# Fitting a minibinder to a nucleoid-associated protein

A binding site rich in leucine and methionine poses an awkward chemical problem. Oily side chains offer plenty of surface to bury, but little of the directional bonding that fixes a partner in place. This site, on a nucleoid-associated protein from Actinocatenispora, was mostly helical, with aromatic rings, glutamines and arginines among the greasy residues. The binder was an 82-residue miniprotein.

The target sequence, possibly a single domain: MRADWQAHIDSLMAQYRTMRDNLGVMQQRMAEVVGTAESEDGLIRASVTFRGELSELQIDPRVLRSYDSVTLAETILAVAQAATGDLREQLTETARPFMPEGGVGSLGGMEKQLDLKNLLPEDPTDLGRLGPPR

The starting binder: NNIVKFAWKYLLNKIVPLLKAVVKIIMKEFKSEDPDDEELEEFEEEAEEKFELLEKSDENTVFTLLDELEELIISFLKRKSQ

Predicted starting complex, target first:
């Protein structure tokens, strides 16, 4: 009887659409995340895209008059690193609501799991992915 | 970003089995009605091709492939409705 299996298909397709929409919303929200940080004096600011790329670096003109090159370089690196940390925290919090039944520990543990999965490809001919020891 | 890839794969691994289950139900029910149905064989071949592409997909291509699979399923069922 077609009615019984049609109801089953309709139920599965409804579940599919809900989860597909959740995936789309999560991806859109993650794509909007920007990690930011400032130096202690607020004169240097960095922004990092969700891909981890430095997208903005603002340096107040006072920096060019008061910082030597060593201090400038160290401060830029520190601010960029802080922006990356802010990005990581925001991405973790953005992903959390979409994975409540996944309950596979913290998203920090998820990061470690991804490193292991990336080292064990399904294609046995991809030796490049087997190279890293982890 | 490893967090993005993991979250993305997690959800996709929940999604794809739903579509595979739908295709399996379709194959079971329509094959028992007409074992020589050429349209059903074409549907199965197209679906399998899309599932294979999904295994190789990334975040840039997956939604297109999912939409194509959904359209394939819906259009097949619509044509079989008489």
């Amino acid at each position: 009887m077609r009615a019984d299996w049609q109801a089953h298909i309709d139920s599965l397709m409804a579940q599919y659409r809900t989860m597909r929409d959740n995936l789309g919303v999560m991806q859109q929200r993650m794509a909007e995340v920007v990690g930011t940080a400032e130096s202690e004096d607020g004169l240097i600011r960095a922004s990092v895209t969700f891909r981890g790329e430095l997208s903005e670096l603002q340096i107040d003109p006072r920096v060019l008059r008061s910082y030597d090159s060593v201090t400038l370089a160290e401060t830029i690196l520190a601010v960029a690193q802080a922006a990356t940390g802010d990005l990581r925290e925001q991405l973790t919090e953005t992903a959390r609501p979409f994975m409540p039944e996944g309950g596979v520990g913290s998203l920090g543990g998820m990061e470690k799991q991804l490193d292991l999965k990336n080292l064990l490809p399904e294609d046995p001919t991809d030796l490049g992915r087997l190279g890293p020891p982890r | 970003n490893n967090i993005v890839k993991f979250a993305w794969k997690y959800l996709l691994n929940k999604i794809v089995p739903l579509l595979k289950a739908v295709v399996k139900i379709i194959m079971k029910e329509f094959k028992s009605e007409d074992p020589d149905d050429e349209e059903l064989e074409e549907f199965e071949e197209e679906a399998e091709e899309k599932f294979e592409l999904l295994e190789k997909s990334d975040e840039n291509t997956v939604f297109t492939l999912l939409d194509e699979l959904e359209e394939l399923i819906i259009s097949f069922l619509k044509r079989k409705s008489q």

All the structures and binding outcomes here were computed, and none was measured. In each round, a script made a set of mutations in the parent, the best binder so far, and they were carried forward only if the prediction improved.

Round 1. With asparagine in place of Ile3, aspartate in place of Glu29 and alanine in place of Glu70, the binder was predicted to do worse than the parent. On the binder's first helix, position 3 lost target Met110, while Asp29 gained a salt bridge to target Arg2. On its third helix, Ala70 gave up target Met13 and a salt bridge to Arg17. The losses may have outweighed the gain, though the binder also shifted.

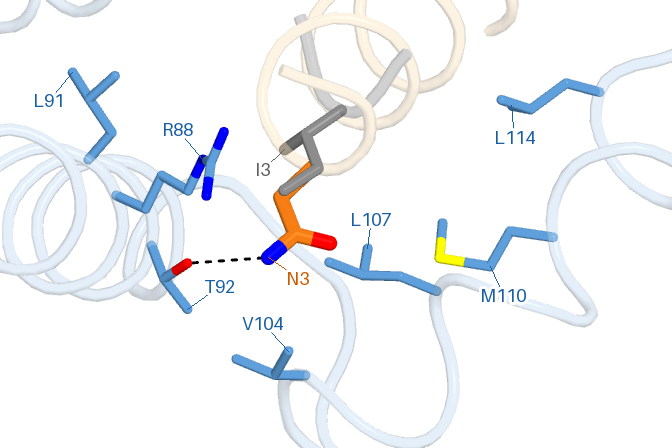
Asparagine in place of Ile3 near target Thr92 and Met110, with the old side chain gray, the new one orange and target residues blue. Dashes in these pictures mark polar contacts in a single prediction; the text goes by what most predictions agree on, which may be fewer bonds.

Round 2. With histidine in place of Phe6, methionine in place of Ile25 and isoleucine in place of Leu77, the modelled complex seemed just as tightly bound. His6 traded target Met99 and Leu114 for Met110, and Ile77 only grazed target Trp5. Met25 made a backbone hydrogen bond with that tryptophan, so gains and losses perhaps balanced.

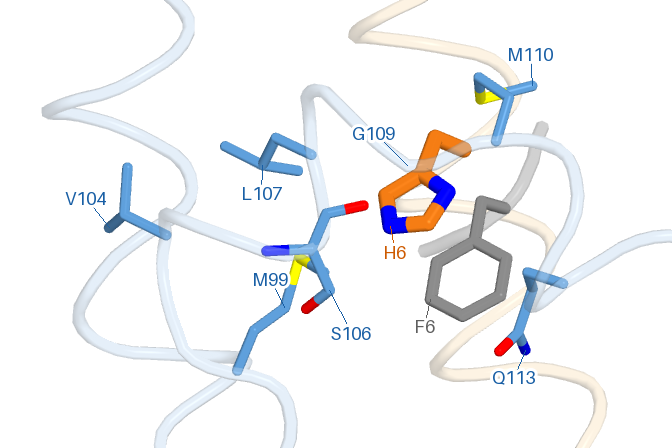
Histidine in place of Phe6, with target Met99 and Met110.

Round 3. Predicted affinity following tryptophan in place of Lys5, serine in place of Ala7 and aspartate in place of Glu33 turned out essentially unchanged. The binder's new ring reached Gly131, Pro132 and Pro133 in the target's tail, while Ser7 stayed against target Met26. A chain end is often mobile, which might make it a poor foothold.

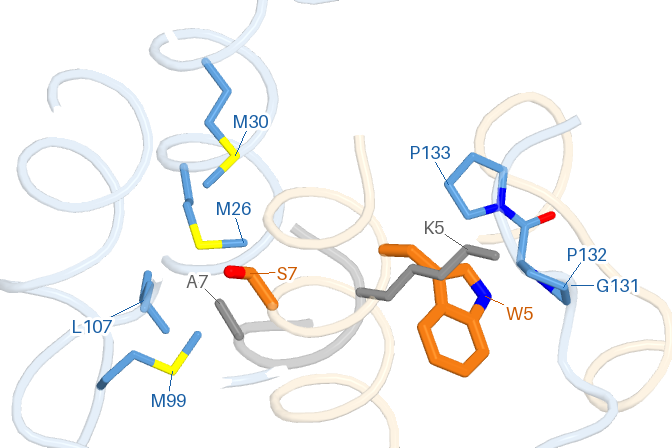
Tryptophan in place of Lys5 and serine in place of Ala7, with target Met26, Pro132 and Pro133.

Round 4. Serine in place of Asn1, glutamate in place of Tyr10 and asparagine in place of Glu71 gave a prediction equivalent to the parent's. The binder's first residue left target Leu91, and position 71 still had no steady partner. Glu10 lay against target Met99 as tyrosine had, suggesting that this contact did not require a ring.

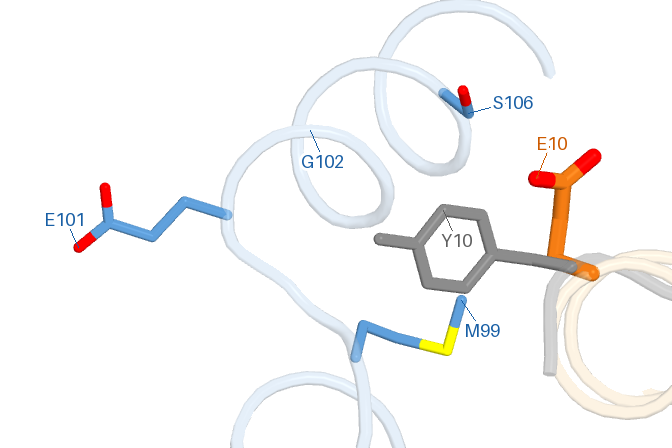
Glutamate in place of Tyr10, with target Met99 and Glu101.

Round 5. With tyrosine in place of Phe6, phenylalanine in place of Leu11 and methionine in place of Ile25, the complex seemed no tighter or looser in the model. Phe11 kept target Leu23 and Met26 and added Asn22 and Phe98, but binder Ile15 lost Leu23. Tyr6 moved to target Met110, and Met25 kept isoleucine's partners. The larger ring at position 11 may simply have redistributed the packing.

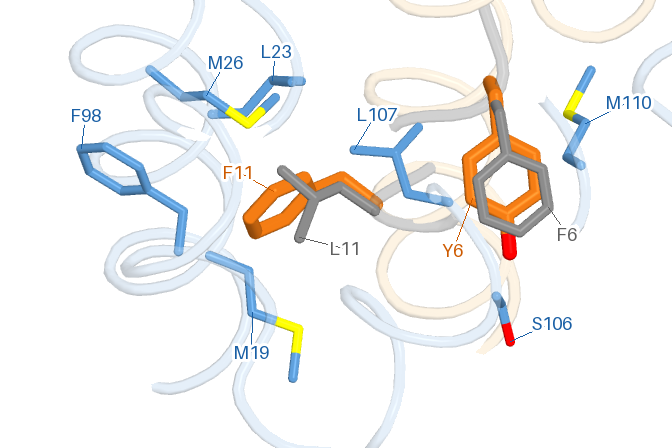
Phenylalanine in place of Leu11 and tyrosine in place of Phe6, with target Leu23, Met26, Phe98 and Met110.

Round 6. Computed affinity after leucine in place of Ile3, methionine in place of Val4 and arginine in place of Phe6 came out about the same. Leu3 moved to target Thr92, and the longer Met4 added target Phe50 to Met30 and Leu91. Arg6 only brushed target Met99, hinting that the original ring was dispensable.

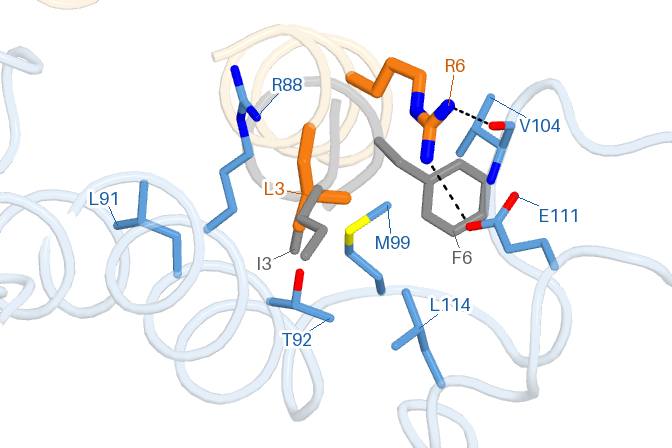
Arginine in place of Phe6 and leucine in place of Ile3, with target Thr92, Met99 and Leu114.

Round 7. Phenylalanine in place of Ile3, tyrosine in place of Trp8 and methionine in place of Ile74 were together predicted to match the parent. Phe3 left target Met110 to spread across Leu91, Thr92, Ala95 and Leu107, while Met74 stayed peripheral. Tyr8, another aromatic with a polar group, preserved both the packing on target Leu23 and the hydrogen bond to Gln27.

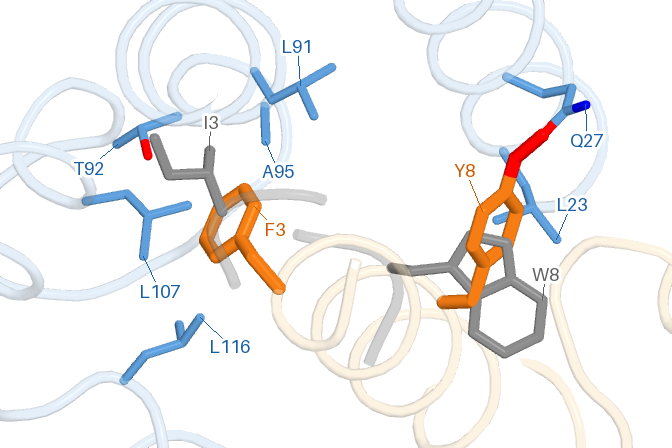
Phenylalanine in place of Ile3 and tyrosine in place of Trp8, with target Leu23, Gln27, Leu91 and Leu107.

Round 8. With arginine in place of Glu33, arginine in place of Glu70 and threonine in place of Ile73, the modelled complex seemed as tight as before. Binder positions 33 and 73 stayed at the margins. Arg70 still lay on target Tyr16, but put a positive charge beside Arg17 where a salt bridge had been. The contacts did not explain why this was tolerated.

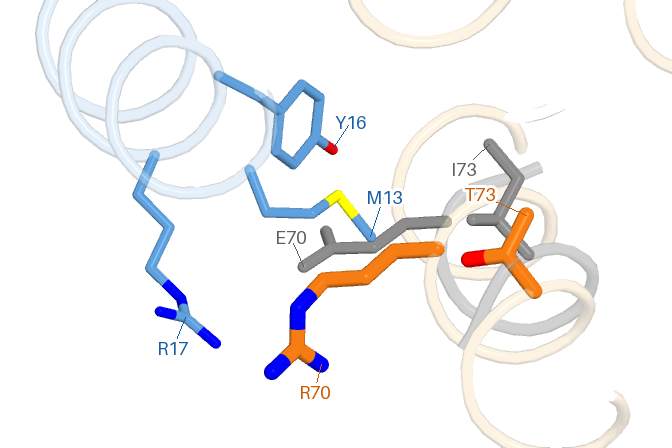
Arginine in place of Glu70 and threonine in place of Ile73, with target Met13, Tyr16 and Arg17.

Round 9. Predicted affinity following glutamine in place of Leu11, leucine in place of Glu70 and proline in place of Ile74 turned out lower. Gln11 hydrogen-bonded to the backbone of target Phe98, but set a polar amide against oily Leu23 and Met26. Pro74 touched target Met13, though proline tends to disrupt helices. Either could have hurt. Leu70 lost the salt bridge to target Arg17, but round 8 argued against blaming that alone.

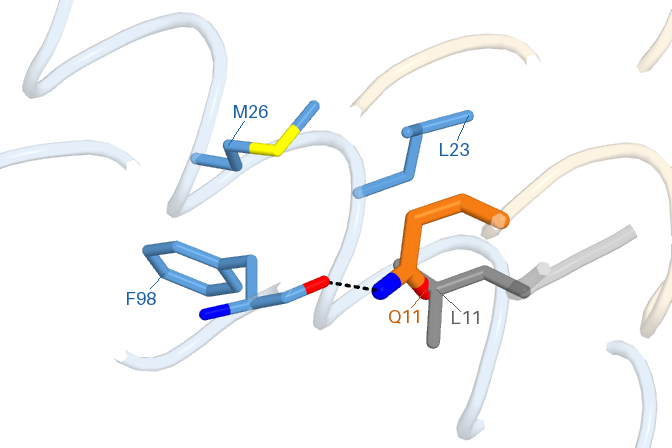
Glutamine in place of Leu11, with target Leu23, Met26 and Phe98.

Round 10. For arginine in place of Ile3, valine in place of Trp8 and valine in place of Lys80, the prediction was level with the parent. Arg3 formed a salt bridge to target Glu111 and a hydrogen bond to Thr92, but sat near the like-charged Arg88. Val8 kept target Leu23 and lost Gln27, and Val80 had no lasting contact. Favorable and unfavorable changes may have cancelled.

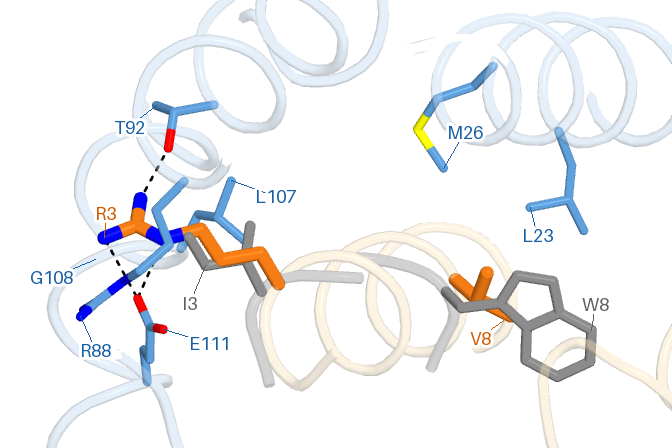
Arginine in place of Ile3 and valine in place of Trp8, with target Leu23, Arg88, Thr92 and Glu111.

Round 11. With glutamate in place of Asn2, valine in place of Ile26 and valine in place of Ile73, the complex seemed equally well bound in the model. Binder position 2 had no regular partner before or after. The shorter valines drew back from target Ile9 and Met13, respectively, suggesting that those contacts contributed little.

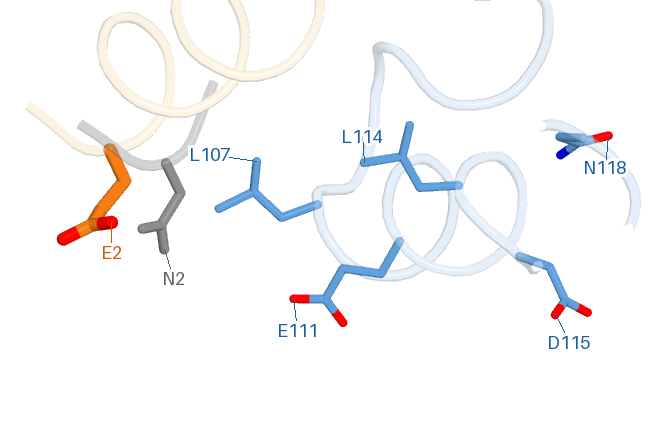
Glutamate in place of Asn2, with target Glu111 and Leu114.

Round 12. Computed affinity following isoleucine in place of Phe6, phenylalanine in place of Ile15 and leucine in place of Val22 turned out far lower. Ile6 moved to target Leu107, Met110 and Glu111. Phe15 added target Arg20 to Tyr16, Met19 and Leu23, while Leu22 kept Ile9, Leu12 and Met13. The binder shifted, its Leu19 losing target Met13 and its Ile25 losing Trp5. Since position 6 had tolerated varied replacements, crowding at 15 or 22 was a plausible but unproven cause.

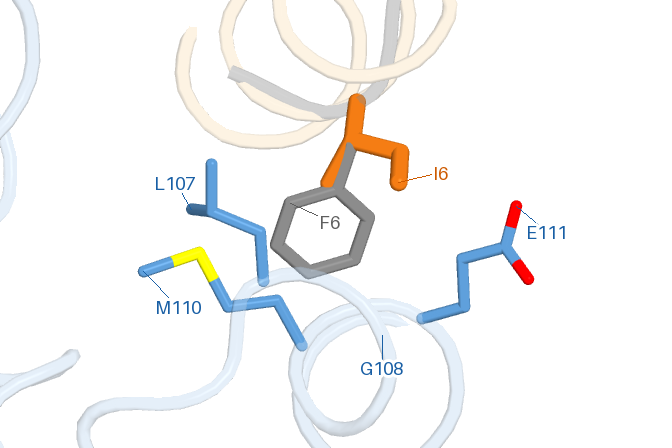
Isoleucine in place of Phe6 near target Leu107, Met110 and Glu111, with the old binder laid onto the new pose.

Round 13. Lysine in place of Phe6, valine in place of Ile25 and alanine in place of Asp67 were predicted to perform much like the parent. Lys6 scarcely reached target Met99, and Val25 kept target Ile9 but lost Trp5 and His8. Ala67 could not pair with target Arg20, but binder Glu70 took over that salt bridge, perhaps compensating.

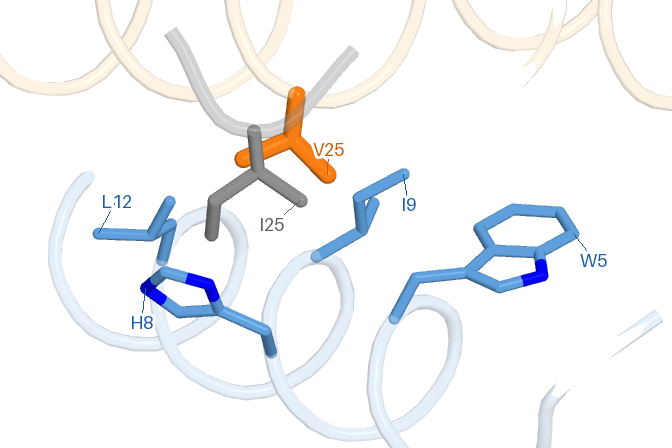
Valine in place of Ile25, with target Trp5, His8 and Ile9.

Round 14. With alanine in place of Val4, phenylalanine in place of Trp8 and lysine in place of Glu29, the modelled complex seemed more tightly bound, and this binder became the parent. Ala4 exchanged target Met30 and Leu91 for Phe50. Phe8 kept target Leu23 without the hydrogen bond to Gln27, and Lys29 stayed on target Trp5. Smaller side chains may have let the helix seat better, and lysine can interact favorably with an aromatic ring, but no mutation was tested alone.

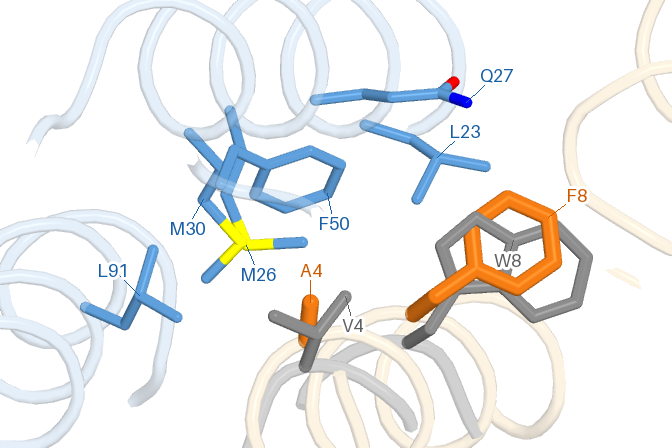
Phenylalanine in place of Trp8 and alanine in place of Val4, with target Leu23, Gln27, Met30 and Phe50.

Round 15. Predicted affinity following valine in place of Leu18, asparagine in place of Glu59 and tryptophan in place of Phe63 turned out higher, so all three were carried forward. Val18 kept target Tyr16 and swapped Gln15 for the oilier Leu12 and Met19. Asn59 eased away from target Gln27, while Trp63 hydrogen-bonded to it and still covered Arg20, Leu23 and Gly24. Tryptophan offers both a broad ring and a hydrogen-bond donor, which may have suited this mixed patch.

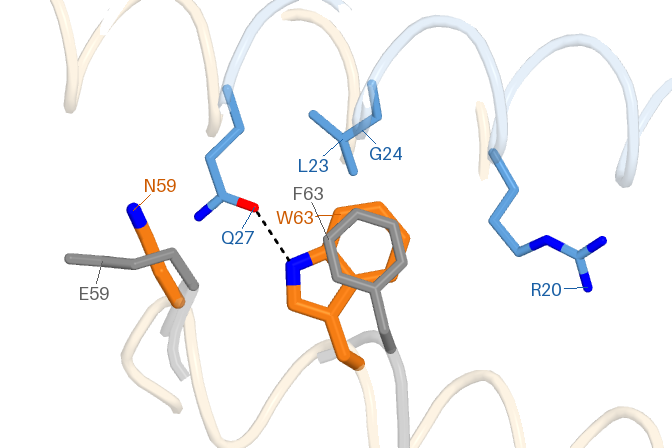
Tryptophan in place of Phe63 and asparagine in place of Glu59, with target Arg20, Leu23, Gly24 and Gln27.

Round 16. Leucine in place of Ile3, aspartate in place of Lys5 and valine in place of Leu11 gave a prediction on a par with the new parent's. Leu3 exchanged target Leu91 for Leu107, and Asp5 made no steady contact. Val11 lost target Phe98 but kept a nonpolar group on Leu23 and Met26, which was apparently enough.

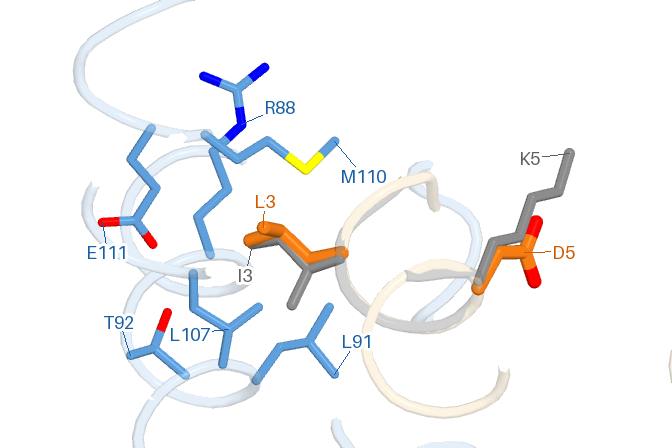
Leucine in place of Ile3 and aspartate in place of Lys5, with target Arg88, Leu91 and Leu107.

Round 17. With arginine in place of Ala4, arginine in place of Tyr10 and leucine in place of Asn13, the complex seemed more loosely bound in the model. Arg10 kept target Met99, and Leu13 stayed clear of the interface. Arg4 lay against target Met30 and Phe50, while the binder shifted and its Asn1 lost target Leu91. Methionine had been tolerated at position 4, so charge on an oily patch was a likelier suspect than length.

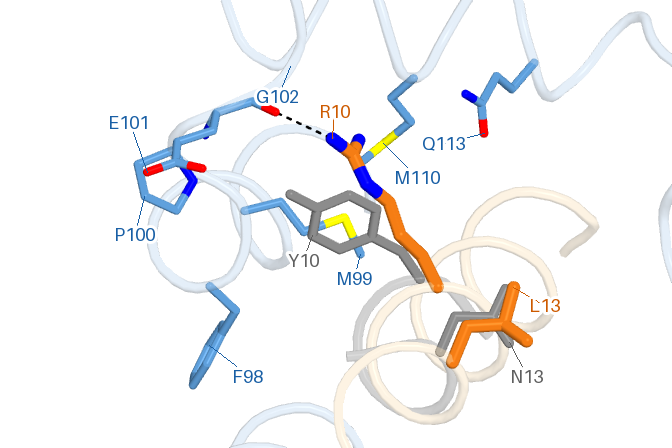
Arginine in place of Tyr10 and leucine in place of Asn13, with target Phe98, Met99 and Pro100.

Round 18. Computed affinity after threonine in place of Tyr10, leucine in place of Val18 and tryptophan in place of Leu77 was about unchanged. Thr10 stayed on target Met99, and Leu18 returned to target Gln15 and Tyr16. Trp77 added a hydrogen bond to target Gln6, but binder Ile26 and Phe30 lost target Ile9 and Trp5. The bulky ring may have displaced as much as it added.

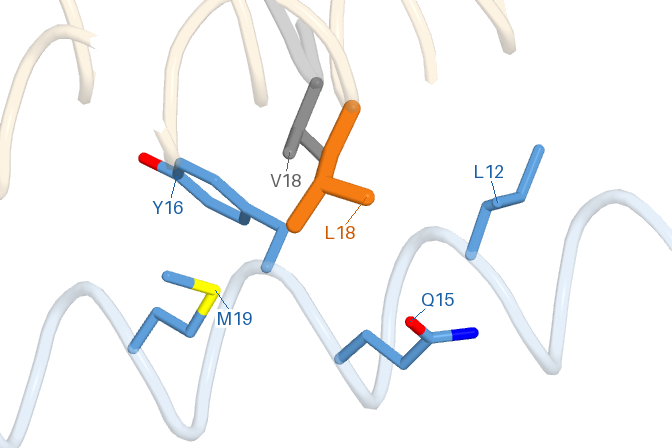
Leucine in place of Val18, with target Leu12, Gln15, Tyr16 and Met19.

The best design overall came from round 15, carrying Ala4, Phe8, Val18, Lys29, Asn59 and Trp63. It was predicted to bind better than the starting design, with a confidently modelled interface.

Its sequence: NNIAKFAFKYLLNKIVPVLKAVVKIIMKKFKSEDPDDEELEEFEEEAEEKFELLEKSDNNTVWTLLDELEELIISFLKRKSQ

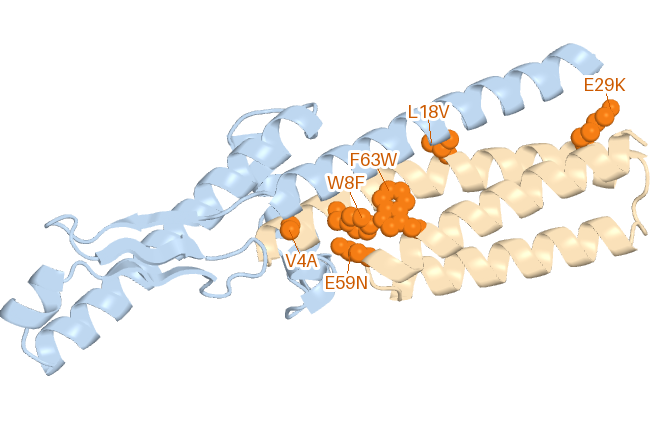
The final complex, with the target pale blue, the binder pale orange and side chains that differ from the start as orange spheres.

The predictions favored a nonpolar stripe along the binder's first helix. Leu11, Ile15, Val18 and Val22 covered target Ile9, Leu12, Met13, Tyr16, Met19, Leu23 and Met26, while binder Ile25, Lys29 and Phe30 gathered around target Trp5. Small alanine at binder position 4 and phenylalanine at 8 belonged to one favored set of mutations. On the third helix, the best design placed Trp63 against target Leu23 and Gln27, and Glu70 beside Arg17 and Arg20, although the salt bridge to Arg17 appeared dispensable. Binder positions 3, 6 and 10 accepted varied chemistry.

The predictions argued against extra bulk at binder positions 15 and 22 together, a polar residue at 11, arginine at 4 and proline in the third helix. Each warning came from combined mutations and remains an inference. Overall, the models favored well-fitted nonpolar side chains along the target's long helix, with polar groups placed where the target offered a partner.